Designing a nanobody against a ferredoxin-type protein

The target is a 2Fe-2S ferredoxin-type domain-containing protein from Flavobacteriales.

Target sequence: MSDTKTTLTILVDEETHVIEMKPKQSVLEAALKNEIDAPYSCQGGVCSTCIARITEGKATMANNQILTDGEIAEGLILTCQAHPTTPTISIDYDDV

Starting nanobody, numbered sequentially along the chain: EVQLVESGGGLVQAGGSLRLSCVASGISSKLKFAAWYRQPPGNERDWVATIILSRTHYADSVKGRFTVSRDNAKNTLYLQMNSLEPEDTATYYCWDVRKKIWGQGTLVTVSS

Predicted complex (target, then binder):
């Protein structure tokens, strides 16, 4: 129930990774716990080093001080702040 | 193997300009995913600007005054700093976001 798992697909450095995560985790946190070499710096939503494009599914960001409404409409997210709201989500670090 | 070397720092009067360079060496570094940070004396390293592929973002404190750019042919990242203020005094570092490598830093001192 509250432990619903989300299937997360990550494309980074032309490699595809598929992992399970919990929506309470951020996308970045899930990637790092699975030893996927995802980019980051601040982890607070105050820089854009963790930026990626959502290509499937949906997510919300807990904090966003960088991305414009237009960038969000393009599908860009800050993965350190992004939490999936769908049972599957795909993100692409190589297309921003 | 992969190294980042910043240059272009120095002493400048308030209101002046400087252009910093960060040269990447190594077979795998293209600076496609790169950032500038700065560390004011006695403080933590603060994010300044990011260039990810063709997309750029800036900290509020430098927006409109600083411009990040990249010359792919030279494997060089630039930071053009205009309208400098004493609060911009810091050691400036470039960061390769994917390789997670820092440069050695270049000192910028802005005098009033």
């Amino acid at each position: 129930m509250s432990d619903t798992k989300t299937t997360l697909t990550i494309l980074v450095d032309e490699e595809t990774h598929v992992i399970e995560m919990k929506p309470k985790q951020s996308v970045l946190e899930a990637a790092l716990k699975n030893e996927i070499d995802a980019p980051y710096s601040c982890q607070g939503g105050v820089c854009s080093t963790c930026i990626a494009r959502i290509t499937e599914g949906k997510a919300t960001m807990a904090n966003n001080q960088i991305l414009t409404d237009g960038e969000i409409a393009e599908g860009l997210i800050l993965t350190c702040q992004a939490h999936p709201t769908t049972p599957t989500i795909s993100i692409d670090y190589d297309d921003v | 193997e992969v190294q980042l070397v910043e240059s272009g720092g120095g002493l400048v009067q308030a209101g002046g300009s400087l252009r910093l360079s960060c040269v990447a060496s190594g077979i795998s570094s293209k600076l496609k995913f790169a950032a500038w940070y700065r560390q004011p004396p006695g403080n933590e390293r603060d994010w300044v600007a990011t260039i990810i592929l063709s997309r750029t973002h800036y900290a509020d404190s430098v927006k409109g005054r600083f411009t990040v750019s990249r010359d792919n042919a030279k494997n060089t990242l630039y930071l053009q700093m205009n309208s400098l203020e004493p609060e911009d005094t810091a050691t400036y570092y470039c960061w390769d976001v994917r390789k997670k490598i820092w440069g050695q830093g270049t000192l910028v001192t802005v005098s009033s």

All structures and binding effects here are computed predictions, not experimental findings.

Q: Do Thr50Phe, Tyr58Phe and Val97Glu favour or disfavour binding, with the starting design as the reference?

A: They disfavour it, the model predicts. In CDR3, Val97 rests against the target's Pro39 and Thr49, whereas Glu97 keeps Thr49 and hydrogen-bonds to target Ser41. Neither new phenylalanine in CDR2 finds a steady contact. The binder also docks differently, so blame is hard to assign.

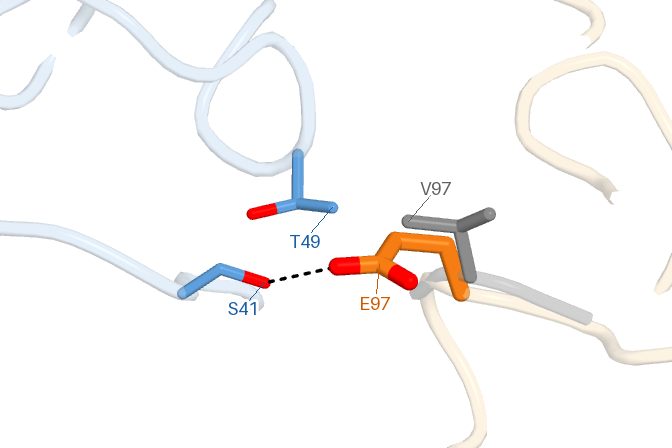
Val97Glu near target Ser41 and Thr49, with the old binder laid onto the new pose, the old side chain gray, the new one orange and target residues blue. The close-ups each come from a single predicted structure, whose polar contacts are dashed; the text goes by what most predictions agree on, which may be fewer bonds.

Q: Would you say Leu31Met, Thr50Phe and Ile52Ala push affinity up or down?

A: Up, by prediction. Thr50 only grazed the target, but Phe50 packs against its Thr49 and Ile51. The smaller Ala52 gives up target Ile51 and keeps Val96, so it may be making room for the ring. The binder's Phe33 also gains contact with target Asp94 and Val96, while Met31 has no lasting partner. This variant becomes the reference.

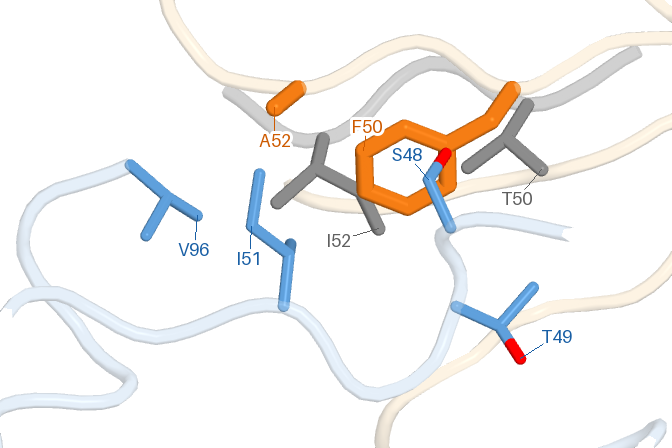
Thr50Phe and Ile52Ala beside target Ser48, Thr49, Ile51 and Val96.

Q: Compared with the reference, does the Phe33Tyr and Arg55Tyr variant bind better?

A: No, predicted binding declines sharply. Arg55 in CDR2 forms salt bridges with the target's helical Glu71 and Glu74. Tyr55 hydrogen-bonds to target Arg53 and Glu74, probably a poor substitute for that charge pairing. In CDR1, Tyr33 bonds to the backbone of target Tyr93, but the binder's Arg98 loses its own bond there.

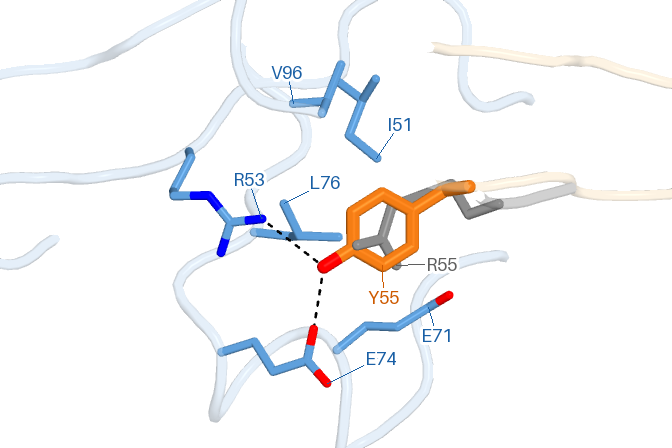
Arg55Tyr among target Arg53, Glu71, Glu74 and Leu76.

Q: What is the expected outcome of Tyr58Phe with Val97Glu?

A: Probably much weaker binding. In the reference, Tyr58 only brushes target Ile66, and Val97 lightly touches target Pro39 and Thr49. The variant cannot be placed reliably, and such faint contacts do not explain so large a drop.

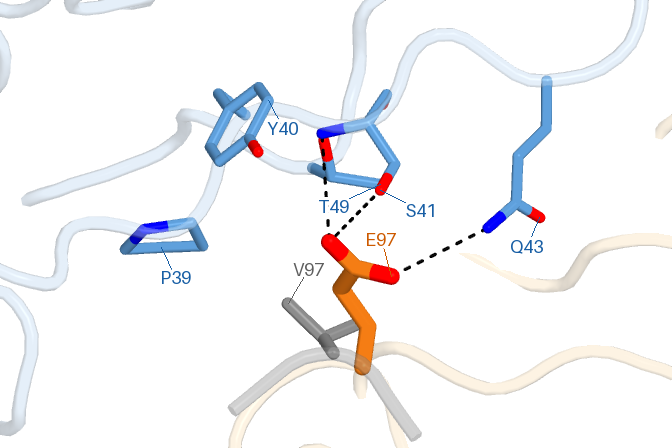
Val97Glu with target Pro39, Tyr40, Ser41 and Thr49.

Q: Is the binder improved by Phe50Thr, His57Asp and Val97Glu?

A: It appears not; modelled binding is far worse. His57 in CDR2 hydrogen-bonds to target Ser48 and Glu71 and lies against Ile66. The variant sits differently, with Glu97 against target Thr49 and neither Thr50 nor Asp57 steadily engaged. An aspartate facing target Glu71 would plausibly be repelled.

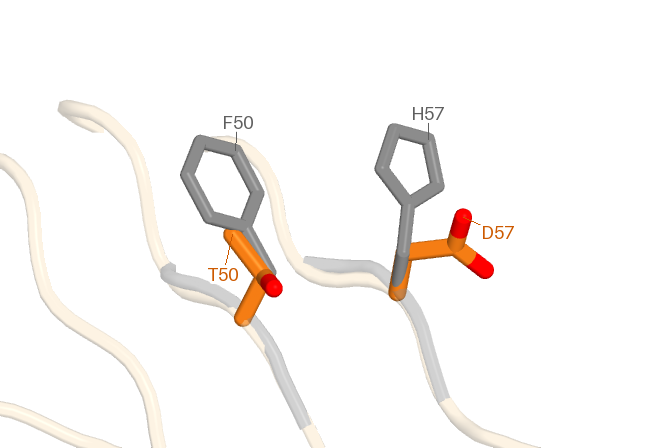
His57Asp and Phe50Thr, with the old binder laid onto the new pose.

Q: Any binding benefit from Ser28Gly, Phe50Thr and His57Asp?

A: None; they are a severe predicted liability. No trustworthy pose emerges. Ser28 in CDR1 had no stable contact to lose, so suspicion falls again on removing the Phe50 ring and the His57 hydrogen bonds.

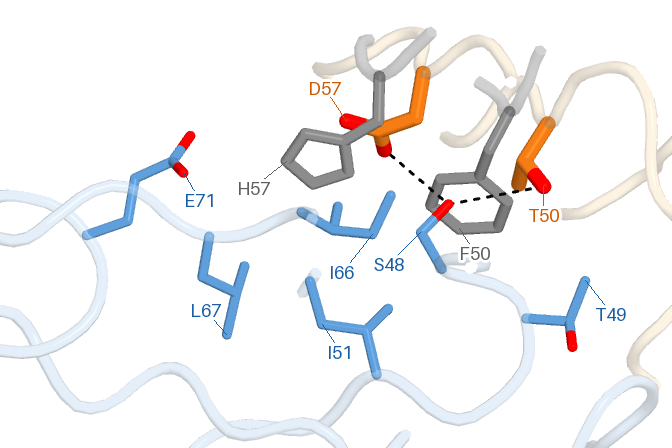
His57Asp and Phe50Thr with target Ser48, Thr49, Ile66 and Glu71.

Q: Do Ser54Lys, Thr56Ser and Tyr58Thr, all in CDR2, favour binding or disfavour it?

A: They favour it in the model. Ser54 hardly reached the target's last residue, Val96. Lys54 packs against it, makes a backbone-to-backbone hydrogen bond with it and forms a salt bridge with target Asp95, despite the nearby positive charge of target Arg53. Positions 56 and 58 make little or no contact before or after, so the lysine is the likeliest contributor, though it is not tested alone. All three mutations enter the reference.

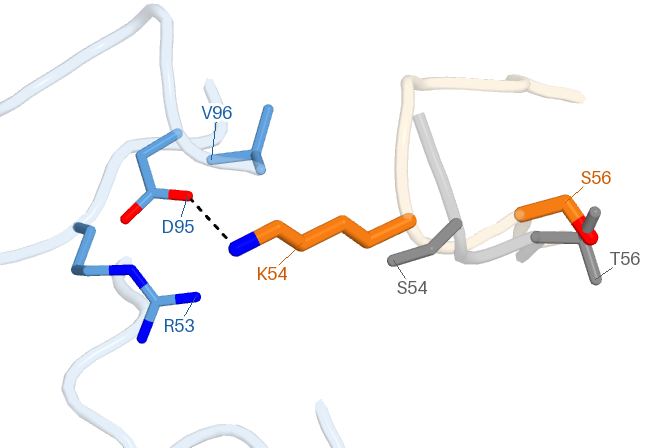
Ser54Lys and Thr56Ser with target Arg53, Asp95 and Val96.

Q: Which way do Phe50Tyr, Leu53Trp and Lys100Gln push affinity?

A: Down, as computed. Tyr50 keeps the ring's contacts, and Trp53 keeps a backbone bond to target Val96. The visible loss is in CDR3, where Lys100 paired with target Asp37 and bonded to the backbone of Ala38. Neutral Gln100 merely skims that alanine, which suggests the charge matters.

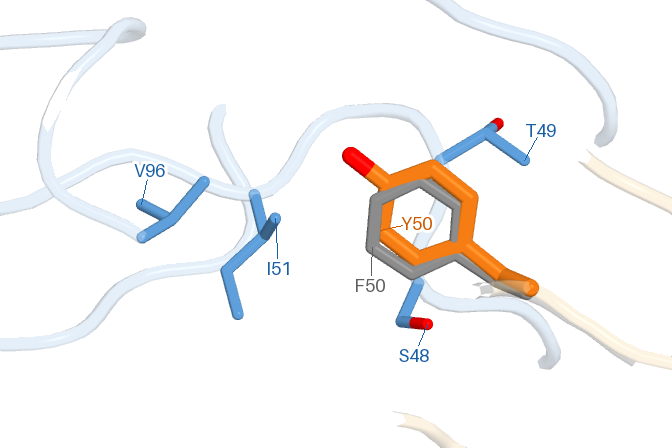
Phe50Tyr beside target Ser48, Thr49, Ile51 and Val96.

Q: Does the variant with Ala52Val, Arg55Ile and Thr58Ile bind better than the reference?

A: No, predicted binding falls steeply. There is no dependable pose to inspect, but isoleucine cannot replace the salt bridges from Arg55 to target Glu71 and Glu74. Valine at 52 might also crowd the binder's Phe50.

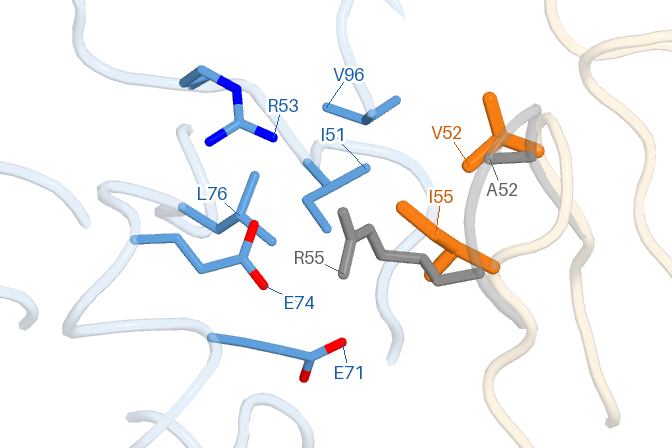
Arg55Ile and Ala52Val laid onto the earlier design's pose, with target Ile51, Glu71, Glu74 and Val96.

Q: What should we expect from Phe50Ala, Lys54His and Arg55Asn?

A: Probably diminished binding. Ala50 is too short to cover target Thr49 and Ile51, although the binder's Phe33 takes up those contacts. His54 offers target Asp95 a hydrogen bond in place of a salt bridge. Asn55 bonds to the backbone of target Val96 and abandons both glutamates. The lost charge pairs are a likely cost.

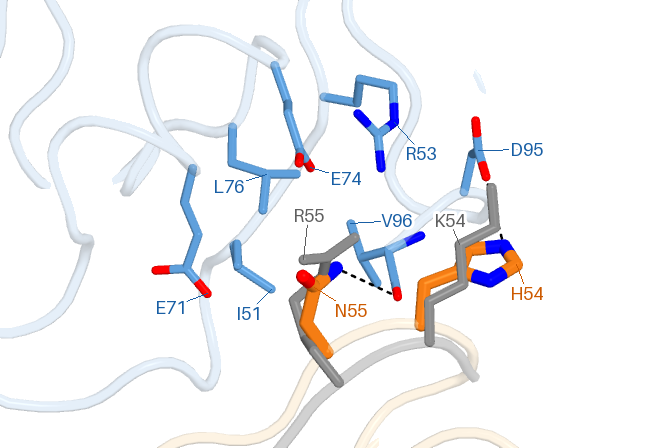
Arg55Asn and Lys54His with target Glu71, Glu74, Asp95 and Val96.

Q: Do Phe50Thr, His57Phe and Arg98Ile improve this binder?

A: It appears not; the prediction is far worse, and the binding pose is uncertain. Arg98 in CDR3 formed salt bridges with target Asp13 and Asp94, which isoleucine cannot do. Phenylalanine lacks the hydrogen-bonding nitrogens of His57, and the ring at 50 is gone too. Any of these losses could matter.

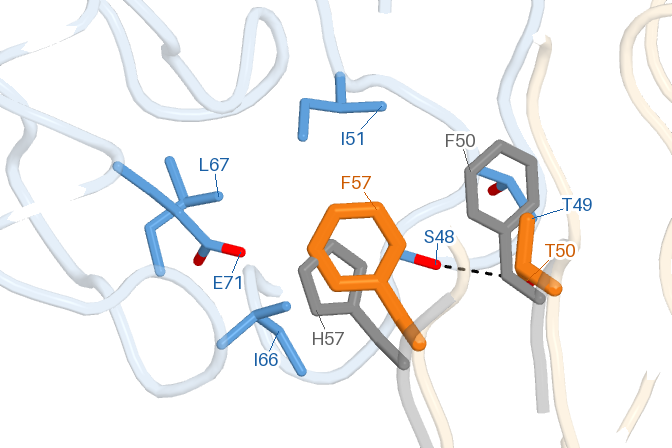
His57Phe and Phe50Thr with target Ser48, Thr49, Ile66 and Glu71.

Q: Any benefit from Leu53Ala, Arg55Leu and His57Tyr?

A: None; the model sees a major liability. Tyr57 touches more of the target, adding Ile51 and Leu67, but drops the hydrogen bond to Ser48. Leu55 stays against target Leu76 without the salt bridges, and the backbone bond to target Val96 shifts from position 53 to 55. Extra hydrophobic contact does not seem to repay the lost polar pairings.

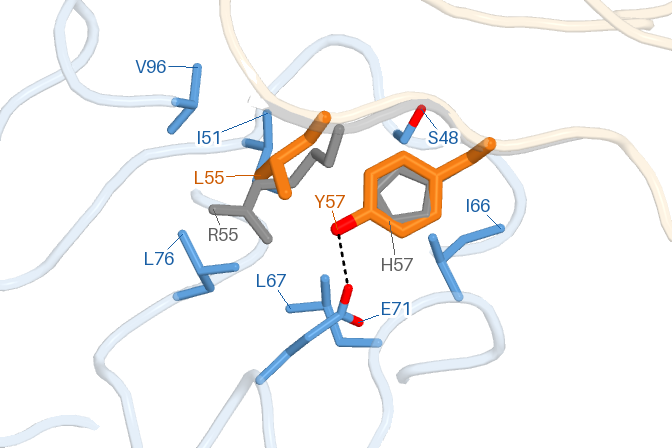
His57Tyr and Arg55Leu among target Ser48, Ile51, Leu67, Glu71 and Leu76.

Q: Is binding favoured or disfavoured by Phe50Thr with Lys100Gln?

A: Disfavoured, according to the prediction. Thr50 only grazes target Ser48 and Thr49, where the ring packed, and Gln100 again loses the salt bridge to target Asp37. Their shares of the decline cannot be separated.

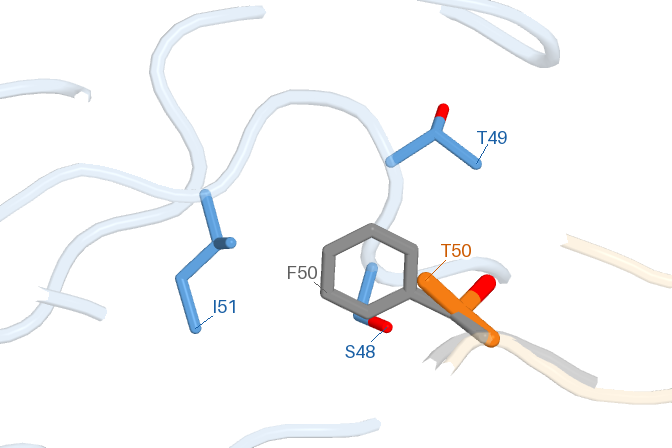
Phe50Thr beside target Ser48, Thr49 and Ile51.

Q: In your view, do Phe33Trp, Arg55Lys and Thr58Ile move affinity up or down?

A: Far down, in the model. Lys55 keeps the positive charge but pairs only with target Glu74, whereas arginine's broader tip also reached Glu71. Trp33 settles against target Tyr93, and the binder's Arg98 loses its hold on both Tyr93 and Asp94. As with tyrosine at 33, a larger ring may be displacing that arginine.

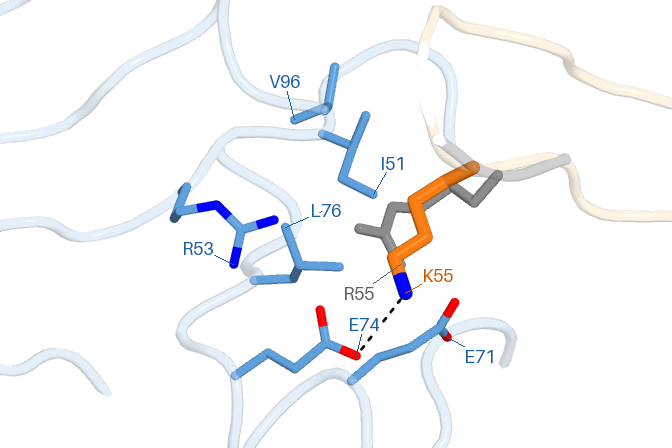
Arg55Lys with target Arg53, Glu71, Glu74 and Leu76.

Q: Set against the reference, has binding improved with Phe50Thr, Lys54Asp and His57Asp?

A: No, it is predicted to decline greatly, and no reliable complex is found. Judging from the reference, the new aspartates would face target Asp95 and Glu71, adding repulsion to the loss of the Phe50 ring.

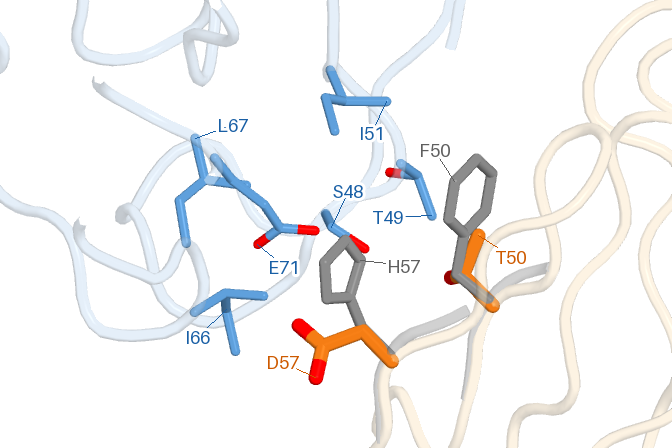
His57Asp and Phe50Thr laid onto the earlier design's pose, with target Ser48, Thr49, Ile66 and Glu71.

Q: What is the expected outcome of Arg55Ile with Arg98Lys?

A: Probably weaker binding. Ile55 lies against target Leu76 and Val96 but cannot pair with the glutamates. Lys98 keeps target Asp13 and turns from Asp94 toward Asp37, where the binder's Lys100 loses its salt bridge. A new bridge from binder Lys32 to target Asp13 apparently does not make up the difference.

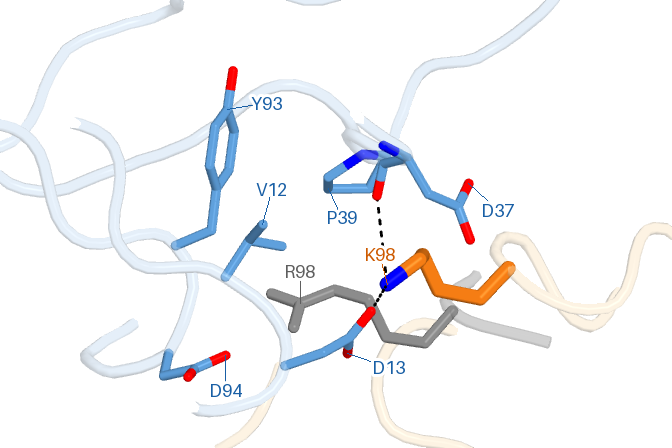
Arg98Lys among target Asp13, Asp37, Pro39 and Asp94.

Q: Is the binder improved by Ala35Leu, Phe50Val and Lys54Arg?

A: It appears not; computed binding worsens greatly. Ala35 in CDR1 lay just within reach of target Thr49, so leucine might crowd the spot, while valine removes the ring at 50. Arg54 preserves the charge. Without a credible pose, the cause stays open.

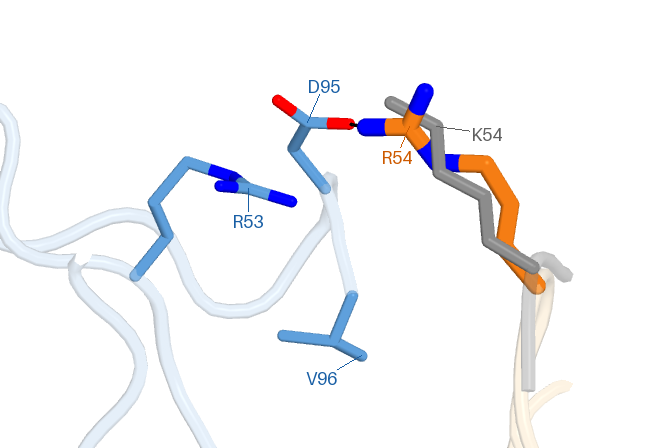
Lys54Arg with target Arg53, Asp95 and Val96.

Q: Any binding benefit from Leu53Ile and Val97Glu?

A: Yes, a predicted benefit. Ile53 keeps the backbone bond to target Val96 and adds packing against Asp94, while Glu97 rests on target Pro39. The binder's Lys32 gains salt bridges to target Asp13 and Asp94, although Phe50 lets go of target Ile51 and Arg98 loses its bond to target Tyr93. Val97Glu appeared earlier in losing variants, so either its effect depends on context or Ile53 supplies the gain. Both mutations join the reference.

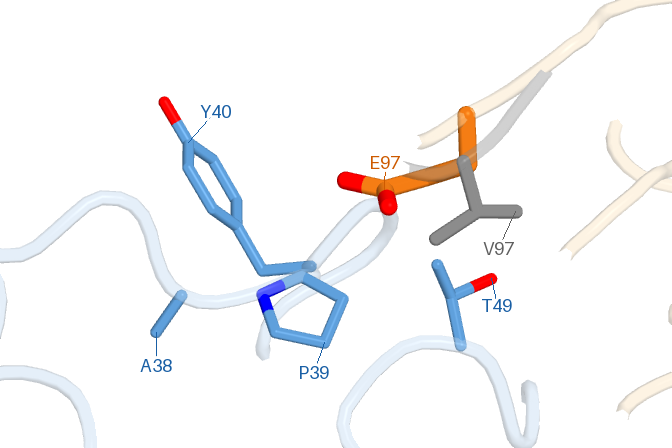
Val97Glu beside target Ala38, Pro39, Tyr40 and Thr49.

Q: Do Phe33Tyr, Phe50Tyr and Arg98Glu favour binding or disfavour it?

A: They strongly disfavour it, by prediction. In the reference, Arg98 now pairs with target Asp13 and Asp37. Glu98 instead puts a negative charge beside Asp13, and the binder's Lys32 loses both its salt bridges. Tyr50 packs as before and Tyr33 bonds to the backbone of target Asp94, leaving the charge reversal as the main suspect.

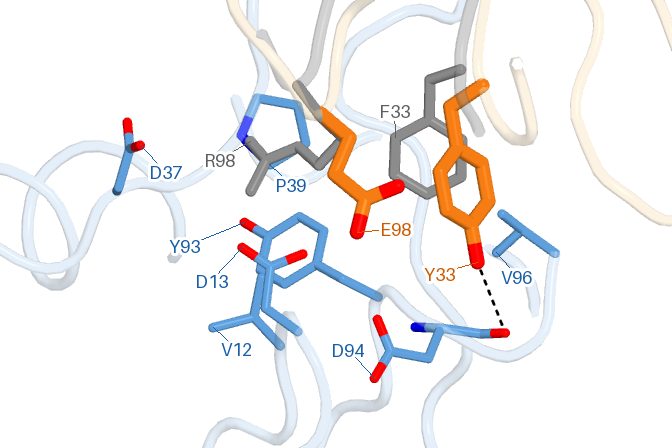
Arg98Glu and Phe33Tyr with target Asp13, Asp37, Asp94 and Val96.

The best design overall carries Leu31Met, Thr50Phe, Ile52Ala, Leu53Ile, Ser54Lys, Thr56Ser, Tyr58Thr and Val97Glu. It is predicted to bind far better than the start, with a confidently modelled interface.

Final sequence: EVQLVESGGGLVQAGGSLRLSCVASGISSKMKFAAWYRQPPGNERDWVAFIAIKRSHTADSVKGRFTVSRDNAKNTLYLQMNSLEPEDTATYYCWDERKKIWGQGTLVTVSS

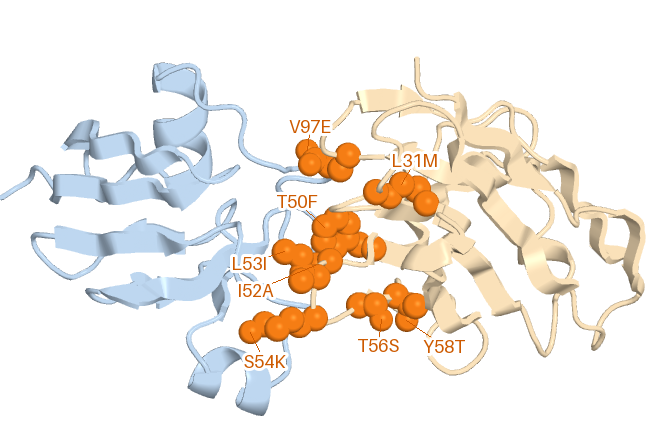
The whole final complex, with the target pale blue, the binder pale orange and side chains that differ from the start as orange spheres.

The predictions favour a binder that meets this target's acidic residues with positive charge. Binder Arg55 pairs with target Glu71 and Glu74, Lys54 with target Asp95, and Lys32, Arg98 and Lys100 with the target's loop residues Asp13, Asp37 and Asp94. Shape seems to matter too, since variants with lysine at 55 or 98 fall short.

They also favour phenylalanine at binder position 50, over target Ser48 and Thr49, together with a small residue at 52. Histidine suits 57, where it hydrogen-bonds to target Ser48 and Glu71, and phenylalanine suits 33. The backbones of binder Ile53 and Lys54 hold target Val96. The framework's Tyr37 and Trp47, never mutated here, meet target Ser41 and the patch of Val46, Cys47 and Ile66, respectively.

The predictions argue against acidic side chains at binder positions 54, 57 and 98, neutral ones at 55 and 100, small ones at 50 and larger rings at 33. Because every variant combines mutations, each of these preferences is an inference.